# Redesigning a minibinder against a Marinobacter response regulator

The target is a two-component system response regulator from Marinobacter, or possibly one domain of it. Its binding site combines acidic and nonpolar helical residues with neighbouring loops.

Target sequence: MDNIQATTPLVLIAEDDPDDRMLIREAFEERCPNCRLRFVQDGEELMAFIGESLSDAQNLSPSVLPDMVLLDLNMPLKDGRESLIELRNIALFEQVPTVVMTTSESDEDKQFCLANGADDYLVKPSSYTKLLDAVESLQPYFLKNTGNH

Starting binder, 67 residues: SARKRMLRHQAYAILVQKQALKQAADKVRAENPGSDSPEVKQTLQDLQDAMDVLQGKLDKLKAKYAQ

Folding the sequences together gives this model.
Amino acid sequence: MDNIQATTPLVLIAEDDPDDRMLIREAFEERCPNCRLRFVQDGEELMAFIGESLSDAQNLSPSVLPDMVLLDLNMPLKDGRESLIELRNIALFEQVPTVVMTTSESDEDKQFCLANGADDYLVKPSSYTKLLDAVESLQPYFLKNTGNH
Amino acid sequence: SARKRMLRHQAYAILVQKQALKQAADKVRAENPGSDSPEVKQTLQDLQDAMDVLQGKLDKLKAKYAQ
């Protein structure tokens, strides 16, 4: 018999703007109501979360390893570009999909992120309806079922 | 509910405007590194004032659906 908690996806979201975090949470609640969300507010909080996951794994404790990381580039202290590089150098997170979602429409930012291990690059949507669509498009990254990507 | 969904659309529209102003400010800083010119400072202040107005509108809207 399958454990319901074992099929509940966890999405780690790095975003410094509390209003953006609130609206992203609401969009996930509408399109993926069975998802658990963990928010971190900057690159230092992101690295602290990763450190907890590494410590849990070393101690054979139940790990809080996310099924996907959603990463904003523009964060204070340690920005998302630095965080992407560091995340991709951590073996435990090698198989965790990392998607960048950011306001930057720069081709240079997109190419940098893809070259440094991002699995996708999304420009933050221009309307709440499009945010809902974007959240839905991310499901193949964090659902355990087979998908077309 | 329909009311909460309408409020979310309104809140997100304000957030998008605020983020556009933040991008404009970031561009001014990137194009004027280390500048203390009065013109650059005034431009950044004007952008901040506009963002503060939008934040005020957003805060009022959030109070309506924060129960």
């Amino acid at each position: 018999m399958d454990n319901i908690q074992a099929t509940t996806p966890l999405v780690l979201i790095a975003e410094d703007d509390p209003d953006d975090r609130m609206l992203i949470r609401e969009a996930f609640e509408e399109r993926c109501p069975n998802c658990r969300l963990r928010f971190v507010q900057d690159g230092e909080e992101l690295m602290a979360f990763i450190g907890e996951s590494l410590s849990d794994a070393q101690n054979l404790s139940p790990s809080v390893l996310p099924d996907m990381v959603l990463l904003d580039l523009n964060m204070p202290l340690k920005d998302g570009r630095e965080s992407l590089i560091e995340l991709r150098n951590i073996a435990l997170f090698e198989q965790v999909p990392t998607v960048v979602m950011t306001t930057s429409e720069s081709d240079e930012d997109k190419q940098f992120c893809l070259a440094n291990g991002a699995d996708d690059y999304l420009v933050k949507p221009s309307s709440y309806t499009k945010l809902l669509d974007a959240v839905e498009s991310l499901q193949p990254y964090f659902l355990k079922n087979t998908g077309n990507h | 509910s329909a009311r909460k969904r309408m409020l979310r659309h309104q809140a997100y529209a304000i957030l998008v405007q605020k983020q556009a102003l933040k991008q404009a400010a970031d561009k001014v800083r990137a194009e004027n590194p280390g500048s203390d010119s009065p013109e650059v400072k005034q431009t950044l202040q004007d952008l901040q004032d506009a963002m503060d107005v939008l934040q005020g509108k957003l805060d009022k809207l959030k109070a309506k659906y924060a129960q």

All structures and binding outcomes here are computed, and none is measured experimentally.

The binder's first helix lays Arg8 against target Glu26 and Glu30, Tyr12 between target Leu23 and the stretch from Pro125 to Leu131, and Leu15 against target Asp19, Asp20 and Leu23. Its second helix faces target Asp19 and Met22. Each round edits the best design so far, called the parent sequence, and is compared with it.

## Round 1: Y65K

When Y65K is introduced, predicted binding improves. On the binder's second helix, Tyr65 rests against target Met22, whereas Lys65 forms a salt bridge with target Glu26. A positive charge plausibly suits this acidic surface, and the replacement is kept.

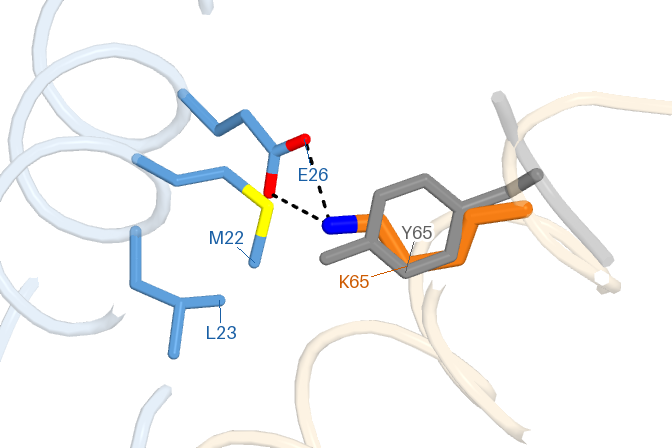
Y65K beside target Met22, Leu23 and Glu26, with the old side chain gray, the new one orange and target residues blue. The close-ups each come from a single predicted structure, whose polar contacts are dashed; the discussion ignores those that don't recur across predictions.

## Round 2: Q23A+K65F

Q23A+K65F is predicted to be detrimental. Binder position 65 trades its salt bridge with target Glu26 for contact with Met22, and binder position 23 loses a marginal touch on target Thr103. Either change could be responsible, and neither is kept.

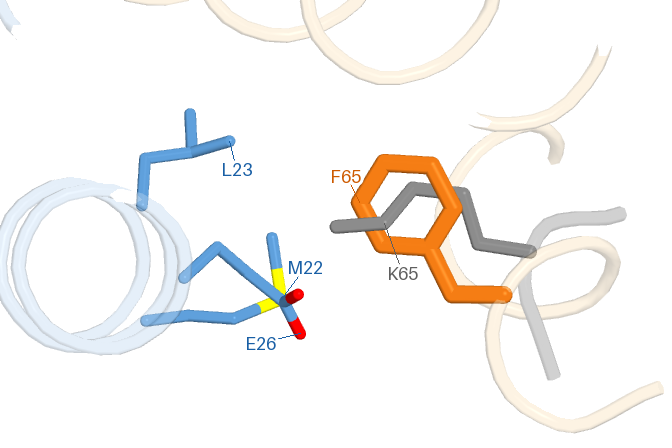
K65F with target Met22, Leu23 and Glu26.

## Round 3: K62H

With K62H, binding is expected to stay about level. Binder Lys62 pairs with target Asp19 and leans on Met22. Histidine hydrogen-bonds to that aspartate, keeps the methionine contact and reaches target Leu23, so extra packing may offset the lost salt bridge. The parent sequence retains lysine.

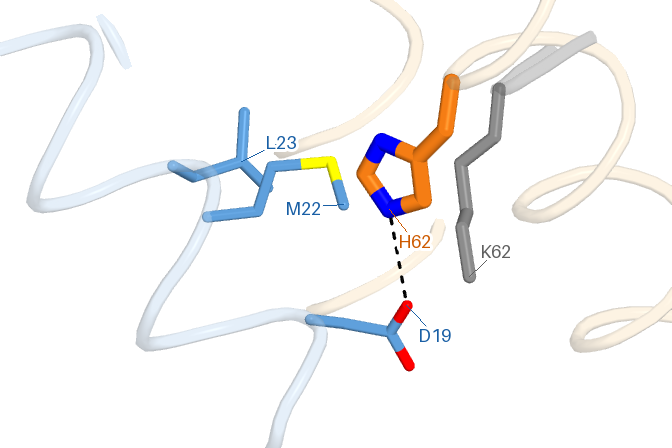
K62H with target Asp19, Met22 and Leu23.

## Round 4: Y12R+L15K+Q23F+K62N

Y12R+L15K+Q23F+K62N greatly weakens predicted binding and is discarded. The variant cannot be placed reliably on the target, so its contacts are unknown. Binder Tyr12 and Leu15 both cover target Leu23, and two charged groups would probably suit that nonpolar spot poorly, although the other replacements may contribute.

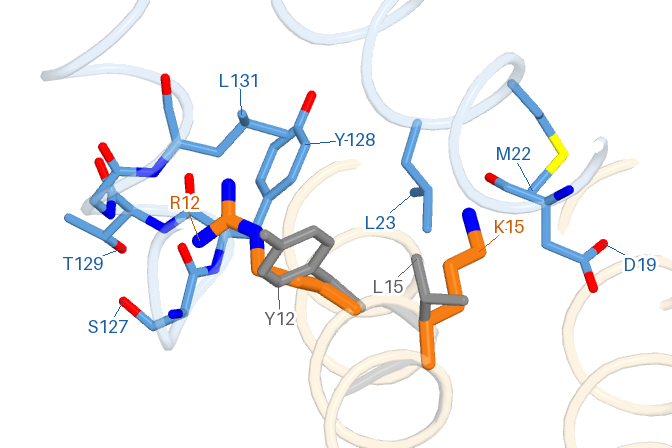
Y12R and L15K laid onto the parent's pose, near target Asp19, Leu23, Tyr128 and Leu131.

## Round 5: K57E+L58M

The K57E+L58M change seems to help predicted binding. Binder position 57 has no lasting target contact before or after, and Met58 sits against target Asp19 as leucine does. Binder Lys65 gains contact with target Met22, but the contacts otherwise explain little. Both replacements carry forward.

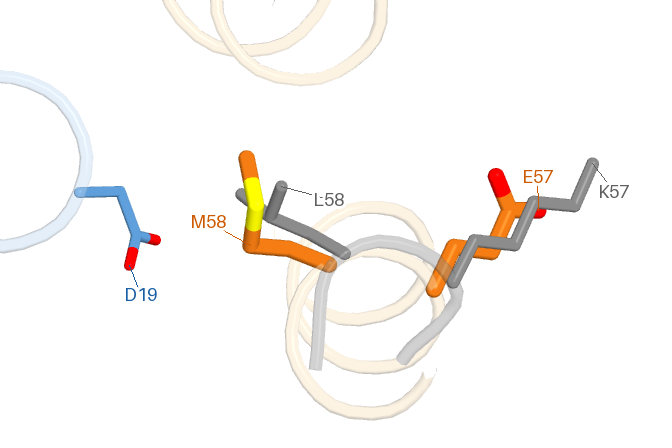
L58M and K57E with target Asp19.

## Round 6: Q23F+M58H

The Q23F+M58H variant is predicted to bind far worse, and no dependable complex emerges. Phenylalanine cannot make the hydrogen bond that binder Gln23 now offers the backbone of target Thr103. Histidine also puts a rigid ring in place of flexible binder Met58, beside target Asp19. The effects cannot be separated, and the parent sequence stands.

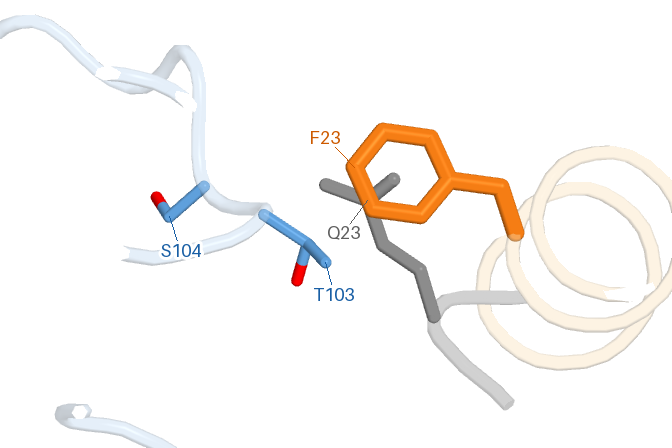
Q23F with target Thr103 and Ser104.

## Round 7: R5E+A11M+D59N+K65F

When R5E+A11M+D59N+K65F enters the parent sequence, modelled binding improves. Binder Ala11 reaches only target Leu23, while the longer Met11 also covers Met22. Binder Phe65 lies against target Glu26, giving up lysine's salt bridge and its contact with target Met22. Binder position 59 makes no steady contact either way.

Binder Glu5 loses arginine's repulsion from target Arg31, but turns a salt bridge with target Glu30 into a like-charge approach. Added nonpolar packing may outweigh such costs, though no single replacement can take the credit. All four are kept.

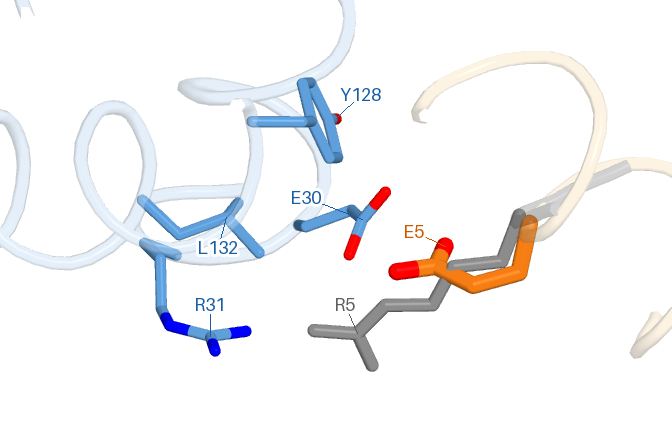
R5E with target Glu30, Arg31, Tyr128 and Leu132.

## Round 8: R8F

Applied to this binder, R8F is predicted to be strongly detrimental. Binder Arg8 forms salt bridges with target Glu26 and Glu30 while lying against Tyr128. Phenylalanine instead settles among target Leu23, Ser126, Ser127, Tyr128 and Leu131. The pose shifts, and binder Glu5 takes over from His9 at target Tyr128 and Thr129. This lone replacement suggests that charge pairing helps position the helix, and arginine stays.

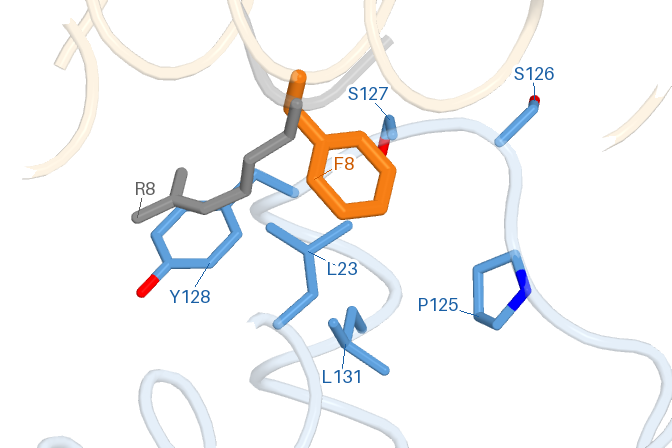
R8F, with the old binder laid onto the new pose, near target Leu23, Ser126, Tyr128 and Leu131.

## Round 9: Y12S+L15R

With Y12S+L15R, binding is expected to fall sharply, and the variant has no trustworthy placement. Serine removes the binder ring that spans target Leu23 and the Pro125 loop. Arginine at binder position 15 might suit the nearby target aspartates, but it sacrifices leucine's compact nonpolar shape. The pair is dropped.

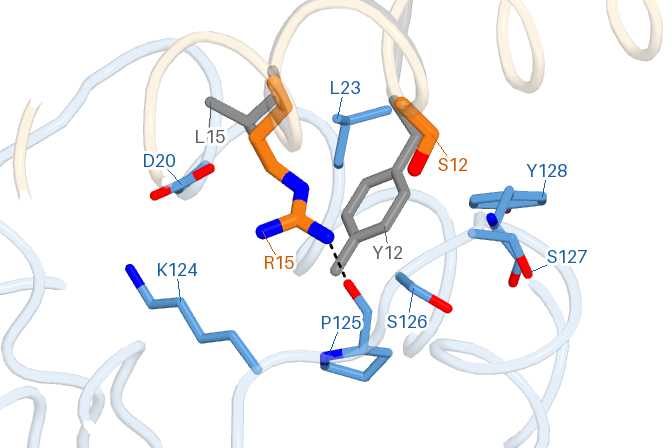
Y12S and L15R with target Asp20, Leu23 and Lys124 through Tyr128.

## Round 10: Y12V

Y12V weakens predicted binding. Valine still touches target Leu23, Ser127 and Tyr128, but loses Pro125, Ser126 and Leu131, along with tyrosine's hydrogen bond to the Pro125 backbone. Binder Arg8 also loses its salt bridge to target Glu30. Being nonpolar is apparently not enough here, so tyrosine remains.

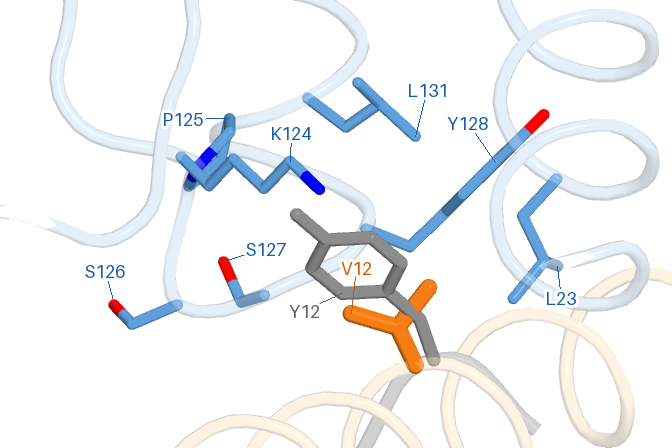
Y12V with target Leu23, Lys124 through Tyr128, and Leu131.

## Round 11: Y12F+L15I+Q23E+K62R

The Y12F+L15I+Q23E+K62R change seems to hurt badly in the prediction. Each binder replacement looks conservative, yet together they remove a hydroxyl at position 12, move a branch at 15, add a charge at 23 and enlarge the cation at 62. Without a credible pose, contacts cannot show which matters. None is kept.

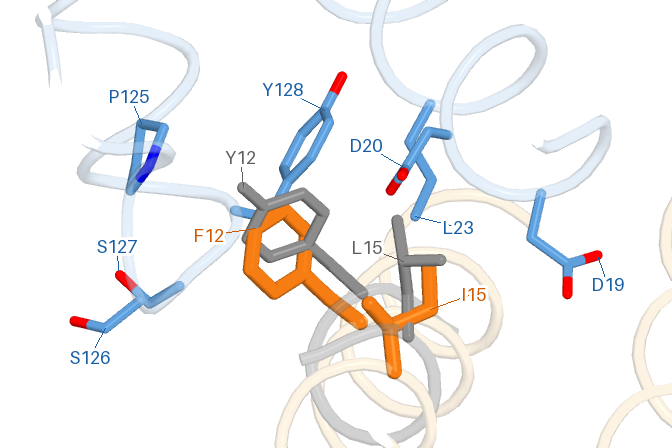
Y12F and L15I with target Asp19, Asp20, Leu23 and Pro125 through Tyr128.

## Round 12: E5A+R8Y+Y12F+F65Y

The E5A+R8Y+Y12F+F65Y variant is computed to bind far worse and is set aside. Binder Tyr8 hydrogen-bonds to target Glu26 but lacks arginine's salt bridges, while binder Phe12 keeps its packing without the bond to target Pro125. Binder Tyr65 only grazes target Glu26, and binder Met11 leaves target Met22. These losses presumably outweigh the relief of removing binder Glu5 from beside target Glu30.

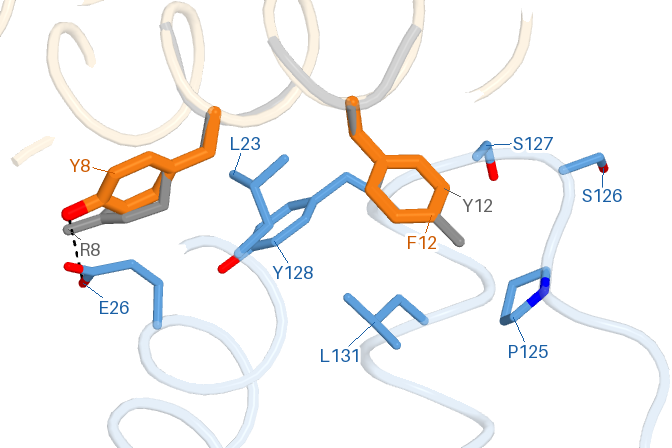
Y12F and R8Y with target Leu23, Glu26, Pro125 and Tyr128.

## Round 13: R8N+M58P

When R8N+M58P is introduced, predicted binding drops steeply. Binder Asn8 touches target Leu23 and Tyr128 but neither glutamate, although binder Lys4 picks up target Glu26. Binder His9 and Gln19 lose their hydrogen bonds to the target. Binder Pro58 still meets target Asp19, but proline may distort the second helix. The parent sequence is unchanged.

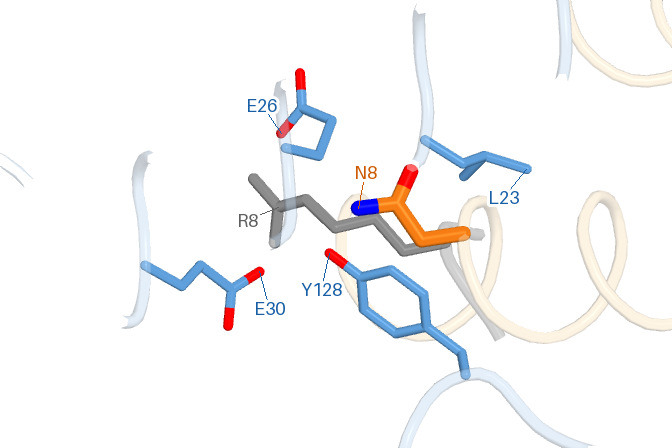
R8N with target Leu23, Glu26, Glu30 and Tyr128.

## Round 14: L15F+Q23E

L15F+Q23E is predicted to be detrimental and is not kept. Binder Phe15 keeps target Asp20 and gains Asp17, but leaves Asp19 and Leu23. Binder Gln19 loses its hydrogen bond to target Asp20, perhaps crowded by the ring. Binder Glu23 still hydrogen-bonds to target Thr103, without glutamine's packing.

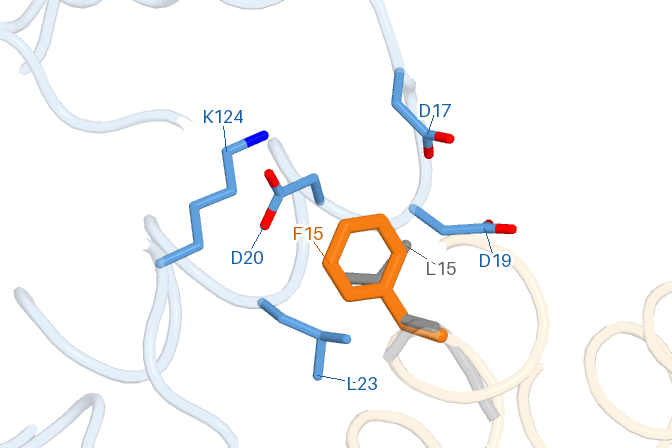
L15F with target Asp17, Asp19, Asp20, Leu23 and Lys124.

## Round 15: Y12F+L15I

With Y12F+L15I, binding is expected to decrease greatly. Both binder side chains keep their target neighbours, and the only contact lost is the hydrogen bond to the backbone of target Pro125. That hints at an important hydroxyl, but isoleucine also differs from leucine in shape and favors helices less. Either could contribute, and both are dropped.

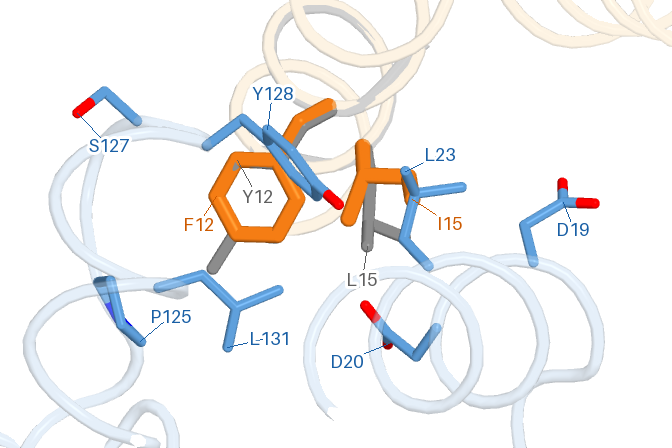
Y12F and L15I with target Asp19, Asp20, Leu23, Pro125 and Tyr128.

## Round 16: K18M+Q19H+Q23R+F65L

K18M+Q19H+Q23R+F65L weakens modelled binding. Binder Met18 gives up lysine's salt bridges with target Asp17 and Asp19, a plausible cost, while binder His19 preserves glutamine's contacts with target Asp20 and Thr103. Binder Arg23 and Leu65 merely brush target Thr103 and Glu26, respectively. The parent sequence stays.

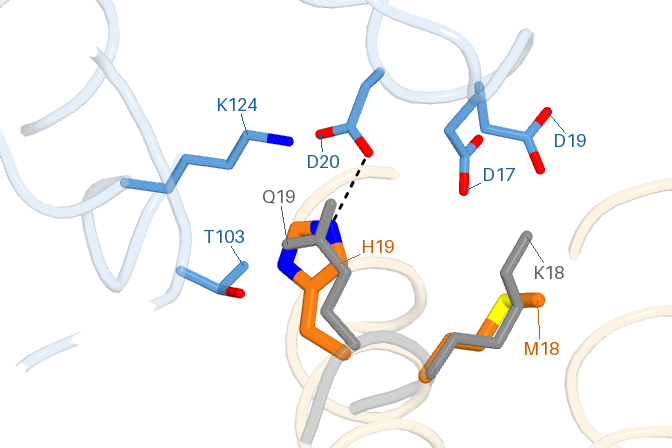
Q19H and K18M with target Asp17, Asp19, Asp20, Thr103 and Lys124.

## Round 17: H9E+L15F+Q19W+K62D

The H9E+L15F+Q19W+K62D change seems to hurt predicted binding severely, leaving no reliable pose. Judging from the parent, binder Asp62 would face a like charge at target Asp19, the larger rings could crowd target Asp20, and binder Glu9 might disturb the bond to target Thr129. The variant is discarded.

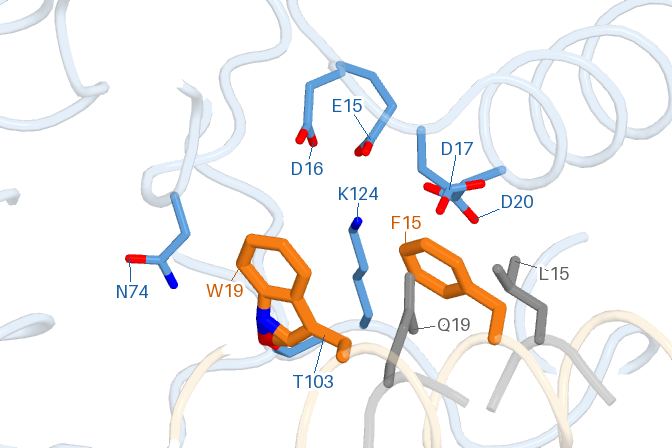
L15F and Q19W with target Asp17, Asp20, Asn74, Thr103 and Lys124.

## The final design and what the target wants

The best design comes from round 7 and is predicted to bind far better than the start, with a confidently modelled interface. Its net replacements are R5E+A11M+K57E+L58M+D59N+Y65F.

Final sequence: SARKEMLRHQMYAILVQKQALKQAADKVRAENPGSDSPEVKQTLQDLQDAMDVLQGEMNKLKAKFAQ

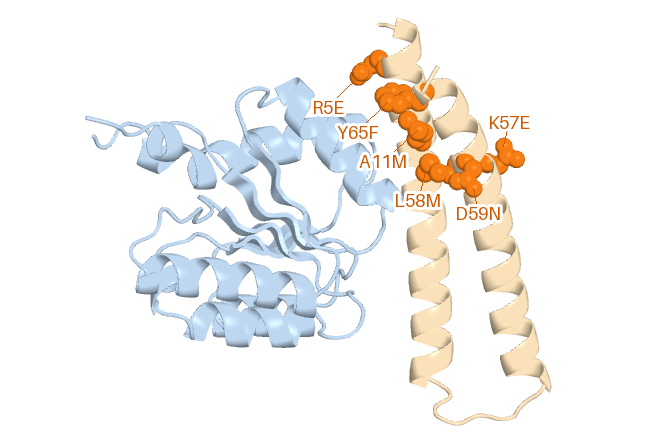
The final complex, with the target pale blue, the binder pale orange and side chains that differ from the start as orange spheres.

The predictions favor a binder that covers target Leu23 and pairs with the surrounding acids. The clearest evidence, from single replacements, supports binder Arg8 against target Glu26 and Glu30, and binder Tyr12, whose ring packs broadly while its hydroxyl can reach the target's Pro125 backbone.

Combined replacements more tentatively favor, on the binder, leucine at 15, a positive lysine at 18 and hydrogen-bonding glutamines at 19 and 23. Position 62 accepts lysine or histidine, both of which engage target Asp19. The predicted gains come around this core, in sets that include methionines at binder positions 11 and 58, while lysine and phenylalanine at 65 each appear in an improved design.

The predictions argue against removing the charge at binder position 8, shrinking Tyr12, or assuming that look-alike replacements at 12 and 15 are harmless together.